Side-chain swaps in a minibinder against a DUF4352 protein

The target is a DUF4352 domain-containing protein from Cyanophyceae.

Target sequence: MSALALVVSGFTAYQVMNLKSSNALNASSNAVSVPSAPVSQTPAPNNSFQTVNPPAAAPTTAAAAIAPGQFVKPAFGTSAEVELLSVKRIRDPQTERPEIVNVQFRLRRLSHDLPSGFPTLSATSTSARNPETSETYDIAEFDRATSSIALTTIQPGASVDGYVWLRIPEGVSTIDLFLENTQAFQNVPIAN

Starting binder: SPDFLDIDYEALSDEEFQRVFLAWKRYLEREARRLGVSLAEYREIMREFHRLYELFYEARKAR

Computed backbone of the complex, before any changes:
Amino acid sequence: MSALALVVSGFTAYQVMNLKSSNALNASSNAVSVPSAPVSQTPAPNNSFQTVNPPAAAPTTAAAAIAPGQFVKPAFGTSAEVELLSVKRIRDPQTERPEIVNVQFRLRRLSHDLPSGFPTLSATSTSARNPETSETYDIAEFDRATSSIALTTIQPGASVDGYVWLRIPEGVSTIDLFLENTQAFQNVPIAN
Amino acid sequence: SPDFLDIDYEALSDEEFQRVFLAWKRYLEREARRLGVSLAEYREIMREFHRLYELFYEARKAR
């Protein structure tokens, strides 16, 4: 258990006691800033997706890029929606093996309504499933996932883009994809 | 980092309550990255944070 986990656990216990006794909590700051957040990018619609079609290596099913609007699901009940912008296999920069899938998505707020739970989409909570084998896949590392997106920071009608890297073995061409607080996406093709 | 010491959580609107907890979550995310914690440790931290949020939310709603 890290020092950070111990701080959160101790702070949690103290906050519960404080709420029941109506006293303010004395929070300890361990923080200093820094590190890197990767930049969220808003891809241009018709320029970000290209299929390369070599004649000799066609797979049995086409591993085509997803089309704009093809994968949109309700999120936070009916308060928002998530669109998949890109689901694309890339090489792991450390191993150089093509076992990373970069999922890029857009969260669009539709209304002022908030769900009863904590209204964030944490890309680190993303998972996938192979619909043929039921094998599940997890994020590659938390530094390759967008920091939590809070619905309260998005004006209705506006959007925020995010991404996450999943570790998915070569040969998997189709996944079910699960983003936090978002209805599941089924049969999502992985582009190469 | 935000100072949570002098916040009257019962006086906050629902939006203000969410913003305070969002600031706290983002602080924890930055610290987890700075300290290089594992994915398993990060998830443990986030689980405890969400449990705390639910406790504050229920206590606030009950009054």
């Amino acid at each position: 258990m890290s020092a950070l986990a111990l701080v959160v656990s101790g702070f949690t216990a103290y906050q519960v006691m404080n709420l029941k006794s109506s006293n303010a909590l004395n929070a300890s700051s361990n923080a200093v800033s820094v590190p890197s957040a990767p930049v969220s990018q808003t891809p241009a619609p018709n320029n970000s997706f290209q299929t390369v079609n070599p004649p000799a290596a066609a797979p049995t099913t086409a591993a085509a890029a997803i089309a704009p609007g093809q994968f949109v699901k309700p999120a936070f009940g009916t308060s928002a929606e998530v669109e998949l912008l890109s689901v694309k296999r890339i090489r792991d920069p450390q191993t150089e093996r093509p076992e990373i899938v970069n999922v890029q998505f857009r969260l669009r707020r539709l209304s002022h309504d908030l769900p009863s739970g904590f209204p964030t989409l944490s890309a680190t909570s993303t998972s996938a499933r192979n619909p043929e084998t039921s094998e599940t896949y997890d994020i590659a590392e938390f530094d390759r996932a967008t920091s939590s997106i809070a619905l309260t920071t998005i004006q209705p009608g506006a959007s925020v883009d995010g991404y996450v890297w999943l570790r998915i073995p070569e040969g998997v061409s189709t996944i079910d994809l699960f983003l936090e607080n978002t209805q599941a996406f089924q049969n999502v093709p992985i582009a190469n | 980092s935000p100072d949570f010491l002098d916040i009257d959580y019962e006086a906050l609107s629902d939006e203000e309550f969410q913003r305070v907890f969002l600031a706290w979550k983002r602080y924890l995310e930055r610290e987890a990255r700075r300290l290089g914690v594992s994915l398993a440790e990060y998830r443990e931290i986030m689980r405890e944070f969400h449990r705390l949020y639910e406790l504050f939310y229920e206590a606030r709603k009950a009054r």

All structures and binding effects here come from computation, not measurement.

1. Q: How would you describe the impact of R19Y, L28K, E48D and L52K on the starting design's binding?

A: Strongly negative, most likely. The variant has no reliable pose and is dropped. Binder L28 packs against target V8, and L52 against target F11, T12 and Q15, so the lysines may put charge into a largely nonpolar contact.

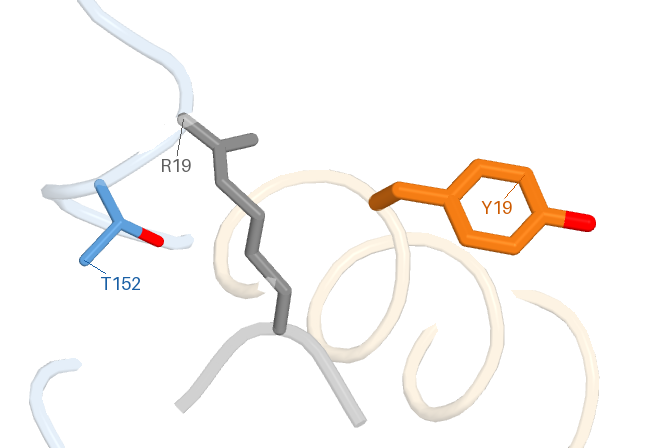
R19Y near target T152, overlaid on the earlier pose, with the old side chain gray, the new one orange and target residues blue. Throughout, dashed lines are the polar contacts of just the one model drawn; some don't hold up in repeat predictions, and the text doesn't count them.

2. Q: Could F4Q, K25L, Y27F and L52N give the binder a tighter hold?

A: Yes, a tighter predicted hold, making this the best design so far. In a shifted pose, L25 keeps lysine's packing against target F118 but gives up hydrogen bonds to target T120, S122 and S148. F27 gains target Y14, N52 loses leucine's contacts, and position 4 stays unengaged. Leucine may suit the aromatic F118 better, though no swap is tested alone.

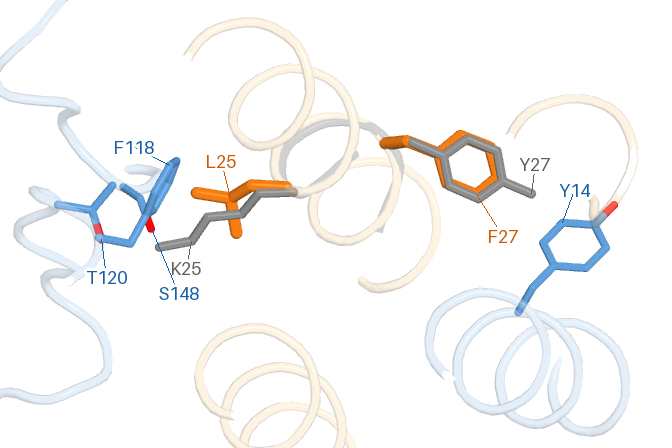
K25L and Y27F with target Y14, F118, T120 and S148.

3. Q: Is the set W24F, R26Q, E54D and F56A neutral for binding?

A: Yes, about neutral in the prediction, and it is not kept. F24 adds target F11 and Y14 to tryptophan's contact with G10, while Q26 loses arginine's hydrogen bond to the target S148 backbone. Positions 54 and 56 contribute little before or after. Gain and loss may cancel.

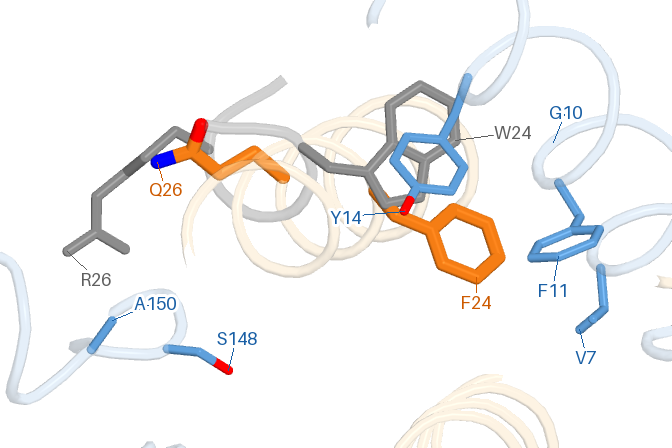
W24F and R26Q with target G10, F11, Y14 and S148.

4. Q: True or false: compared with the best design so far, L5I, R26D, L28N and R34Y change binding very little.

A: False; predicted binding deteriorates sharply, with no dependable pose, and the set is discarded. Binder L5 packs against target G10, and R26 bonds to the target S148 backbone, whose carbonyl would get no hydrogen bond from aspartate. L28 and R34 have no steady contact, but aspartate and asparagine might also weaken the binder's first helix.

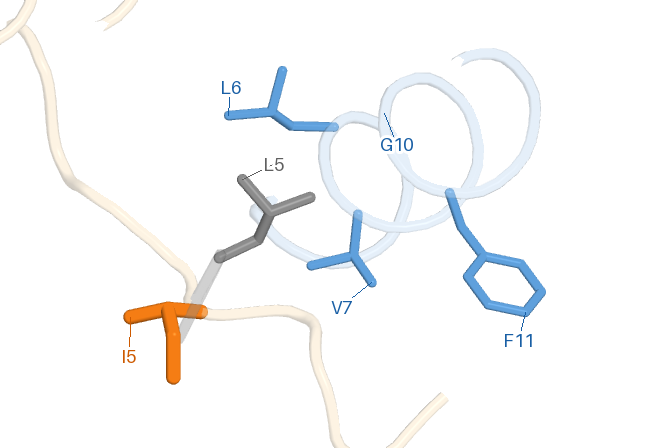
L5I overlaid on the earlier pose, near target L6, V7, G10 and F11.

5. Q: What impact would you expect from S1R, Q18E, A32N and F49Y?

A: A very negative one, most likely. No trustworthy pose emerges, so none is kept. Binder F49 packs against target F118, Q18 grazes target F118, P119 and T152, and A32 grazes target F142. Added polarity near these rings may be costly. S1 has no steady partner.

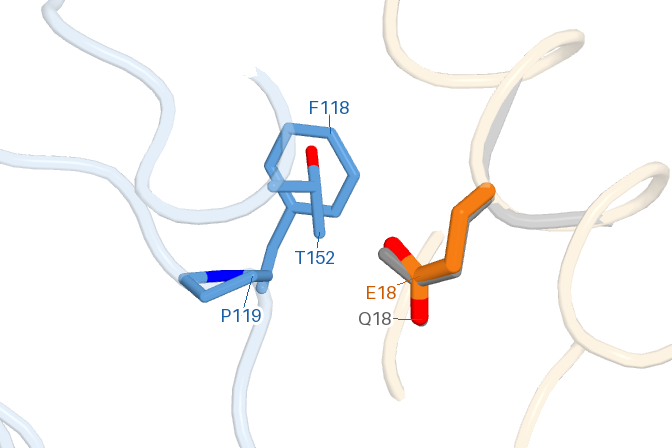
Q18E overlaid on the earlier pose, near target F118, P119 and T152.

6. Q: Could E10L, A23E, R33A and M46K tighten the binder's hold?

A: Yes, the modelled hold is tighter, and this becomes the best design so far. Methionine 46 has no steady contact, whereas K46 forms hydrogen bonds to target S122 and S125 and a salt bridge to target E180. A33 still packs against target F142 but gives up arginine's backbone hydrogen bonds and its salt bridge to target D143. Positions 10 and 23 stay unengaged. Lysine suits its polar, acidic partners, but the pose also shifts and the credit cannot be assigned.

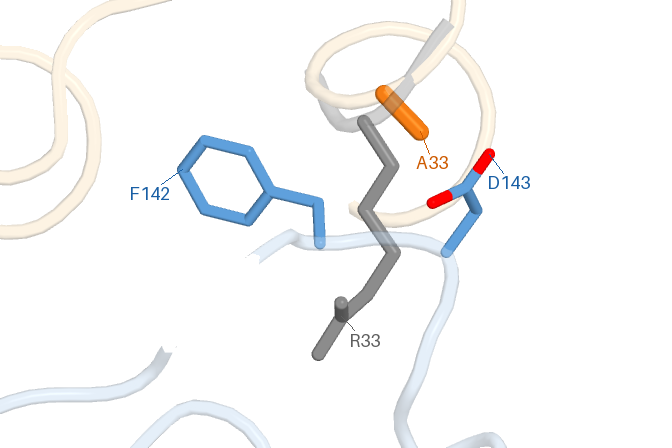
R33A with target F142 and D143.

7. Q: Are F21W, L22E, L28E and E48V a neutral change?

A: No, they are predicted to be highly detrimental, leave no credible pose and are dropped. Binder F21 packs against target F118, L22 against target S148 and A150, and L28 against target T12. Tryptophan may crowd its site, and the glutamates put charge where leucines packed. E48 has no steady contact to lose.

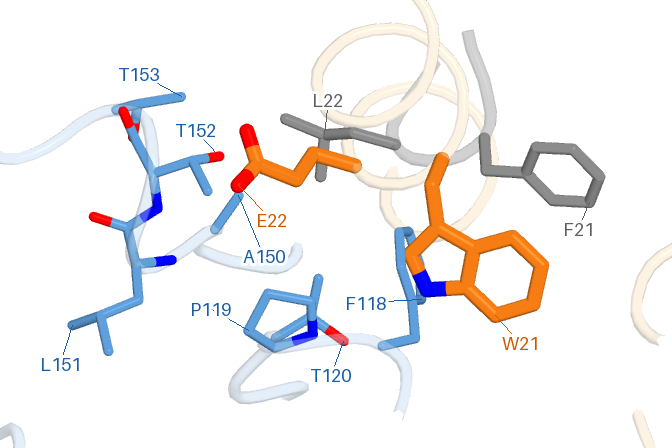
L22E and F21W overlaid on the earlier pose, near target F118, P119, T120 and A150.

8. Q: True or false: S1G, Q18A, W24F and N52F leave binding much as in the best design so far.

A: False; computed binding deteriorates, and the variant is set aside. Position 18 trades target P119 for T152, position 52 trades target F11 for V7, and F24 gains target G10. Position 1 stays free. As the pose shifts, binder L25 loses target F118, which may outweigh the new packing.

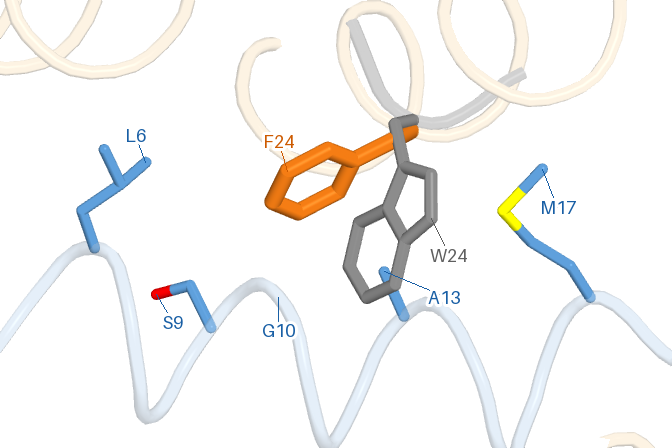
W24F with target L6, S9, G10 and A13.

9. Q: How would you describe the impact of L5I, D6N, R30K and E31V?

A: Negative, most likely, so they are not kept. None of these positions has a steady contact beforehand, and afterwards only V31 brushes target L4. Binder Y42 even gains a hydrogen bond to target T124 in the shifted pose. The contacts do not explain the decline.

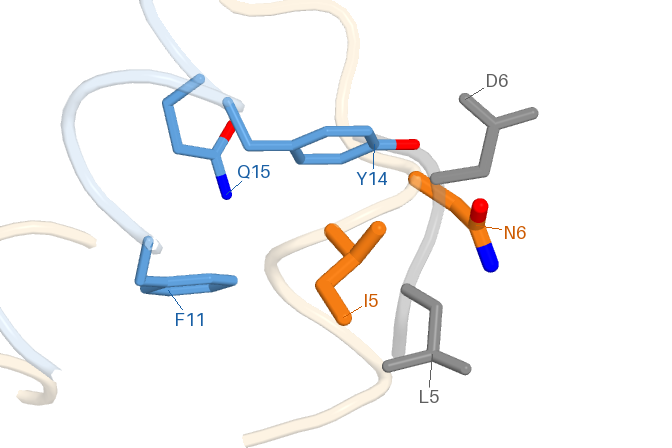
L5I and D6N near target F11, Y14 and Q15.

10. Q: Could Q18A and R26Q give the binder a firmer grip?

A: No, a looser one is predicted, and both are dropped. A18 still packs against target P119. Q26 keeps the hydrogen bond to the target S148 backbone but loses arginine's packing against target S147, and binder A32 slips off target F142. The shorter side chains may cover less surface, although R26Q also appears in the neutral set of trial 3.

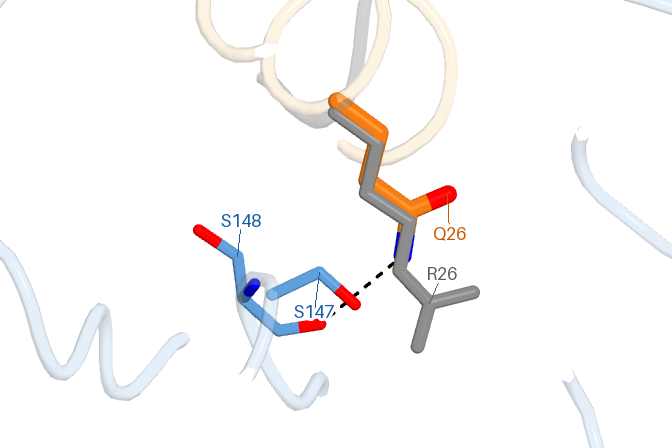
R26Q with target S147 and S148.

11. Q: Is the combination of Q4M, F27M, E41D and E44Y neutral as far as binding goes?

A: No, it is detrimental in the model and is discarded. Three unengaged positions find target partners: M4 reaches F11, D41 and Y44 both reach M1, and they form hydrogen bonds to the S2 backbone and S9, respectively. Position 27 stays free. However, binder K46 loses its salt bridge to target E180, and A32 loses target F142. Those contacts may be worth more than the new ones.

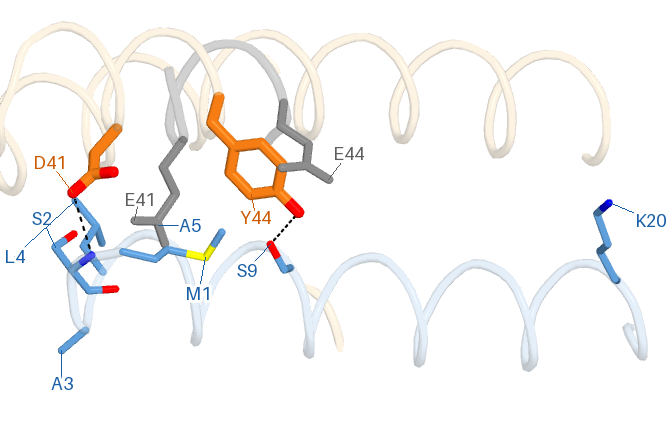
E41D and E44Y with target M1, S2 and S9.

12. Q: True or false: R26Q, F27Y, E44R and F56Y hardly alter binding relative to the best design so far.

A: False; binding is expected to deteriorate, and the set is left behind. Q26 keeps its bond to target S148 but loses S147, and binder A32 again leaves target F142, echoing trial 10. Y56 loses phenylalanine's faint touch on target F11, while Y27 and R44 find no partner to compensate.

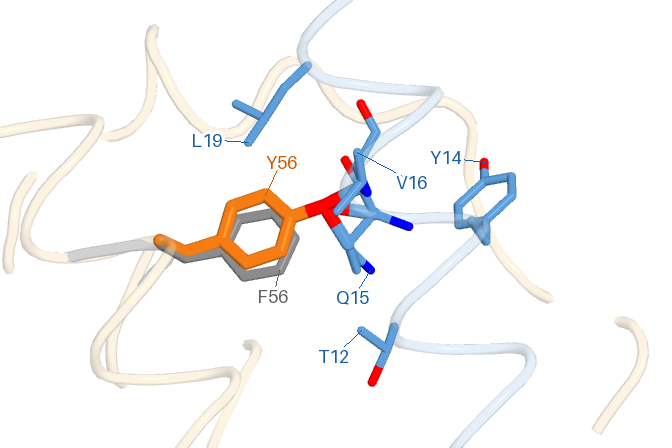
F56Y near target T12, Y14, Q15, V16 and L19.

13. Q: What impact do E54D and F56I have on binding?

A: A positive one, most likely, and this is now the best design so far. F56 only skims target F11, whereas I56 packs against target V8, a good nonpolar match. D54, like the glutamate, merely brushes the target around G117. The shifted pose also brings binder Q18 onto target T152. Isoleucine is the more plausible contributor, but it is not tested separately.

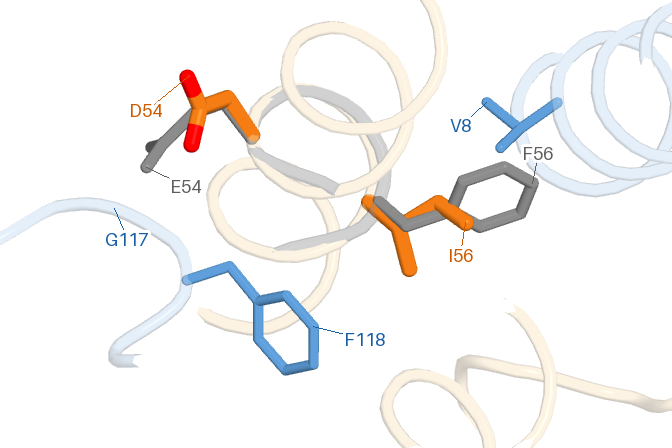
F56I and E54D with target V8, G117 and F118.

14. Q: Could F21M and A59R give the binder a tighter hold?

A: No, a looser predicted hold, so neither stays. M21 still packs against target F118, though without an aromatic ring. A59 packs against target L4, but the long, charged R59 only grazes target S21. The pose shifts, and binder L22, R26 and E29 lose packing against target S147 and S148, which may explain the decline.

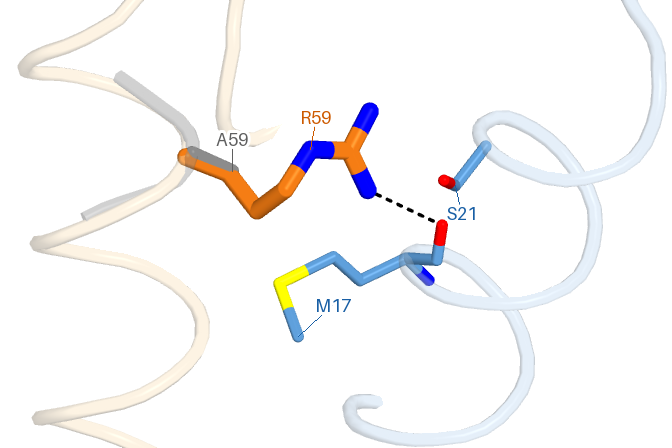
A59R near target M17 and S21.

15. Q: Is the pair L55E and A59R a neutral change?

A: No, it is computed to be severely detrimental and is dropped. Binder L55 brushes target L4 and A59 packs against it, but neither charged replacement makes a steady contact. Despite gains elsewhere, the same packing against target S147 and S148 disappears as in trial 14. Charge seems poorly suited to this nonpolar spot.

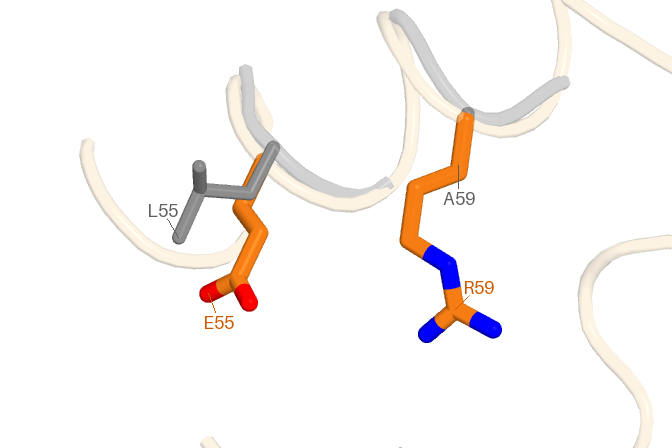
A59R and L55E, with no target residue close enough to draw.

The best design overall comes from trial 13. It carries F4Q, E10L, A23E, K25L, Y27F, R33A, M46K, L52N, E54D and F56I, and is predicted to bind far better than the start, with a confidently modelled interface.

Final binder: SPDQLDIDYLALSDEEFQRVFLEWLRFLEREAARLGVSLAEYREIKREFHRNYDLIYEARKAR

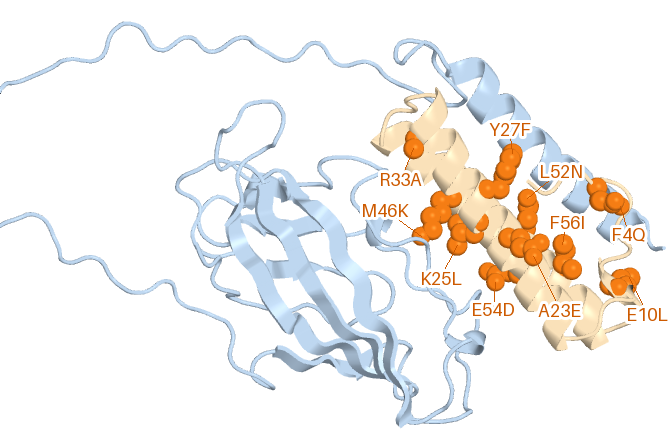
The final complex, with the target pale blue, the binder pale orange and side chains that differ from the start as orange spheres.

What does this target want? The predictions favor nonpolar and aromatic cover for its two phenylalanines, F118 and F142. Binder F21, L25, F49, H50 and Y53 surround the first, while small A32 and A33 join L39 and Y42 at the second. Along the target's first helix they favor mostly nonpolar partners: binder A59 on L4, I56 on V8, W24 and F27 on V16, and L35 and I45 on L19.

Polar groups are favored where they have matching partners. Binder K46 pairs with target S122, S125 and E180, and R43 with target D138. Binder R26 and E29 form hydrogen bonds to target S148, with L22 packing alongside.

The predictions disfavor charge at binder positions 22, 55 and 59, polar or charged replacements for L28, changes to Q18 or F21, and new contacts gained at the expense of those around target S148 or E180. Because every trial combines swaps, each single-position preference remains an inference.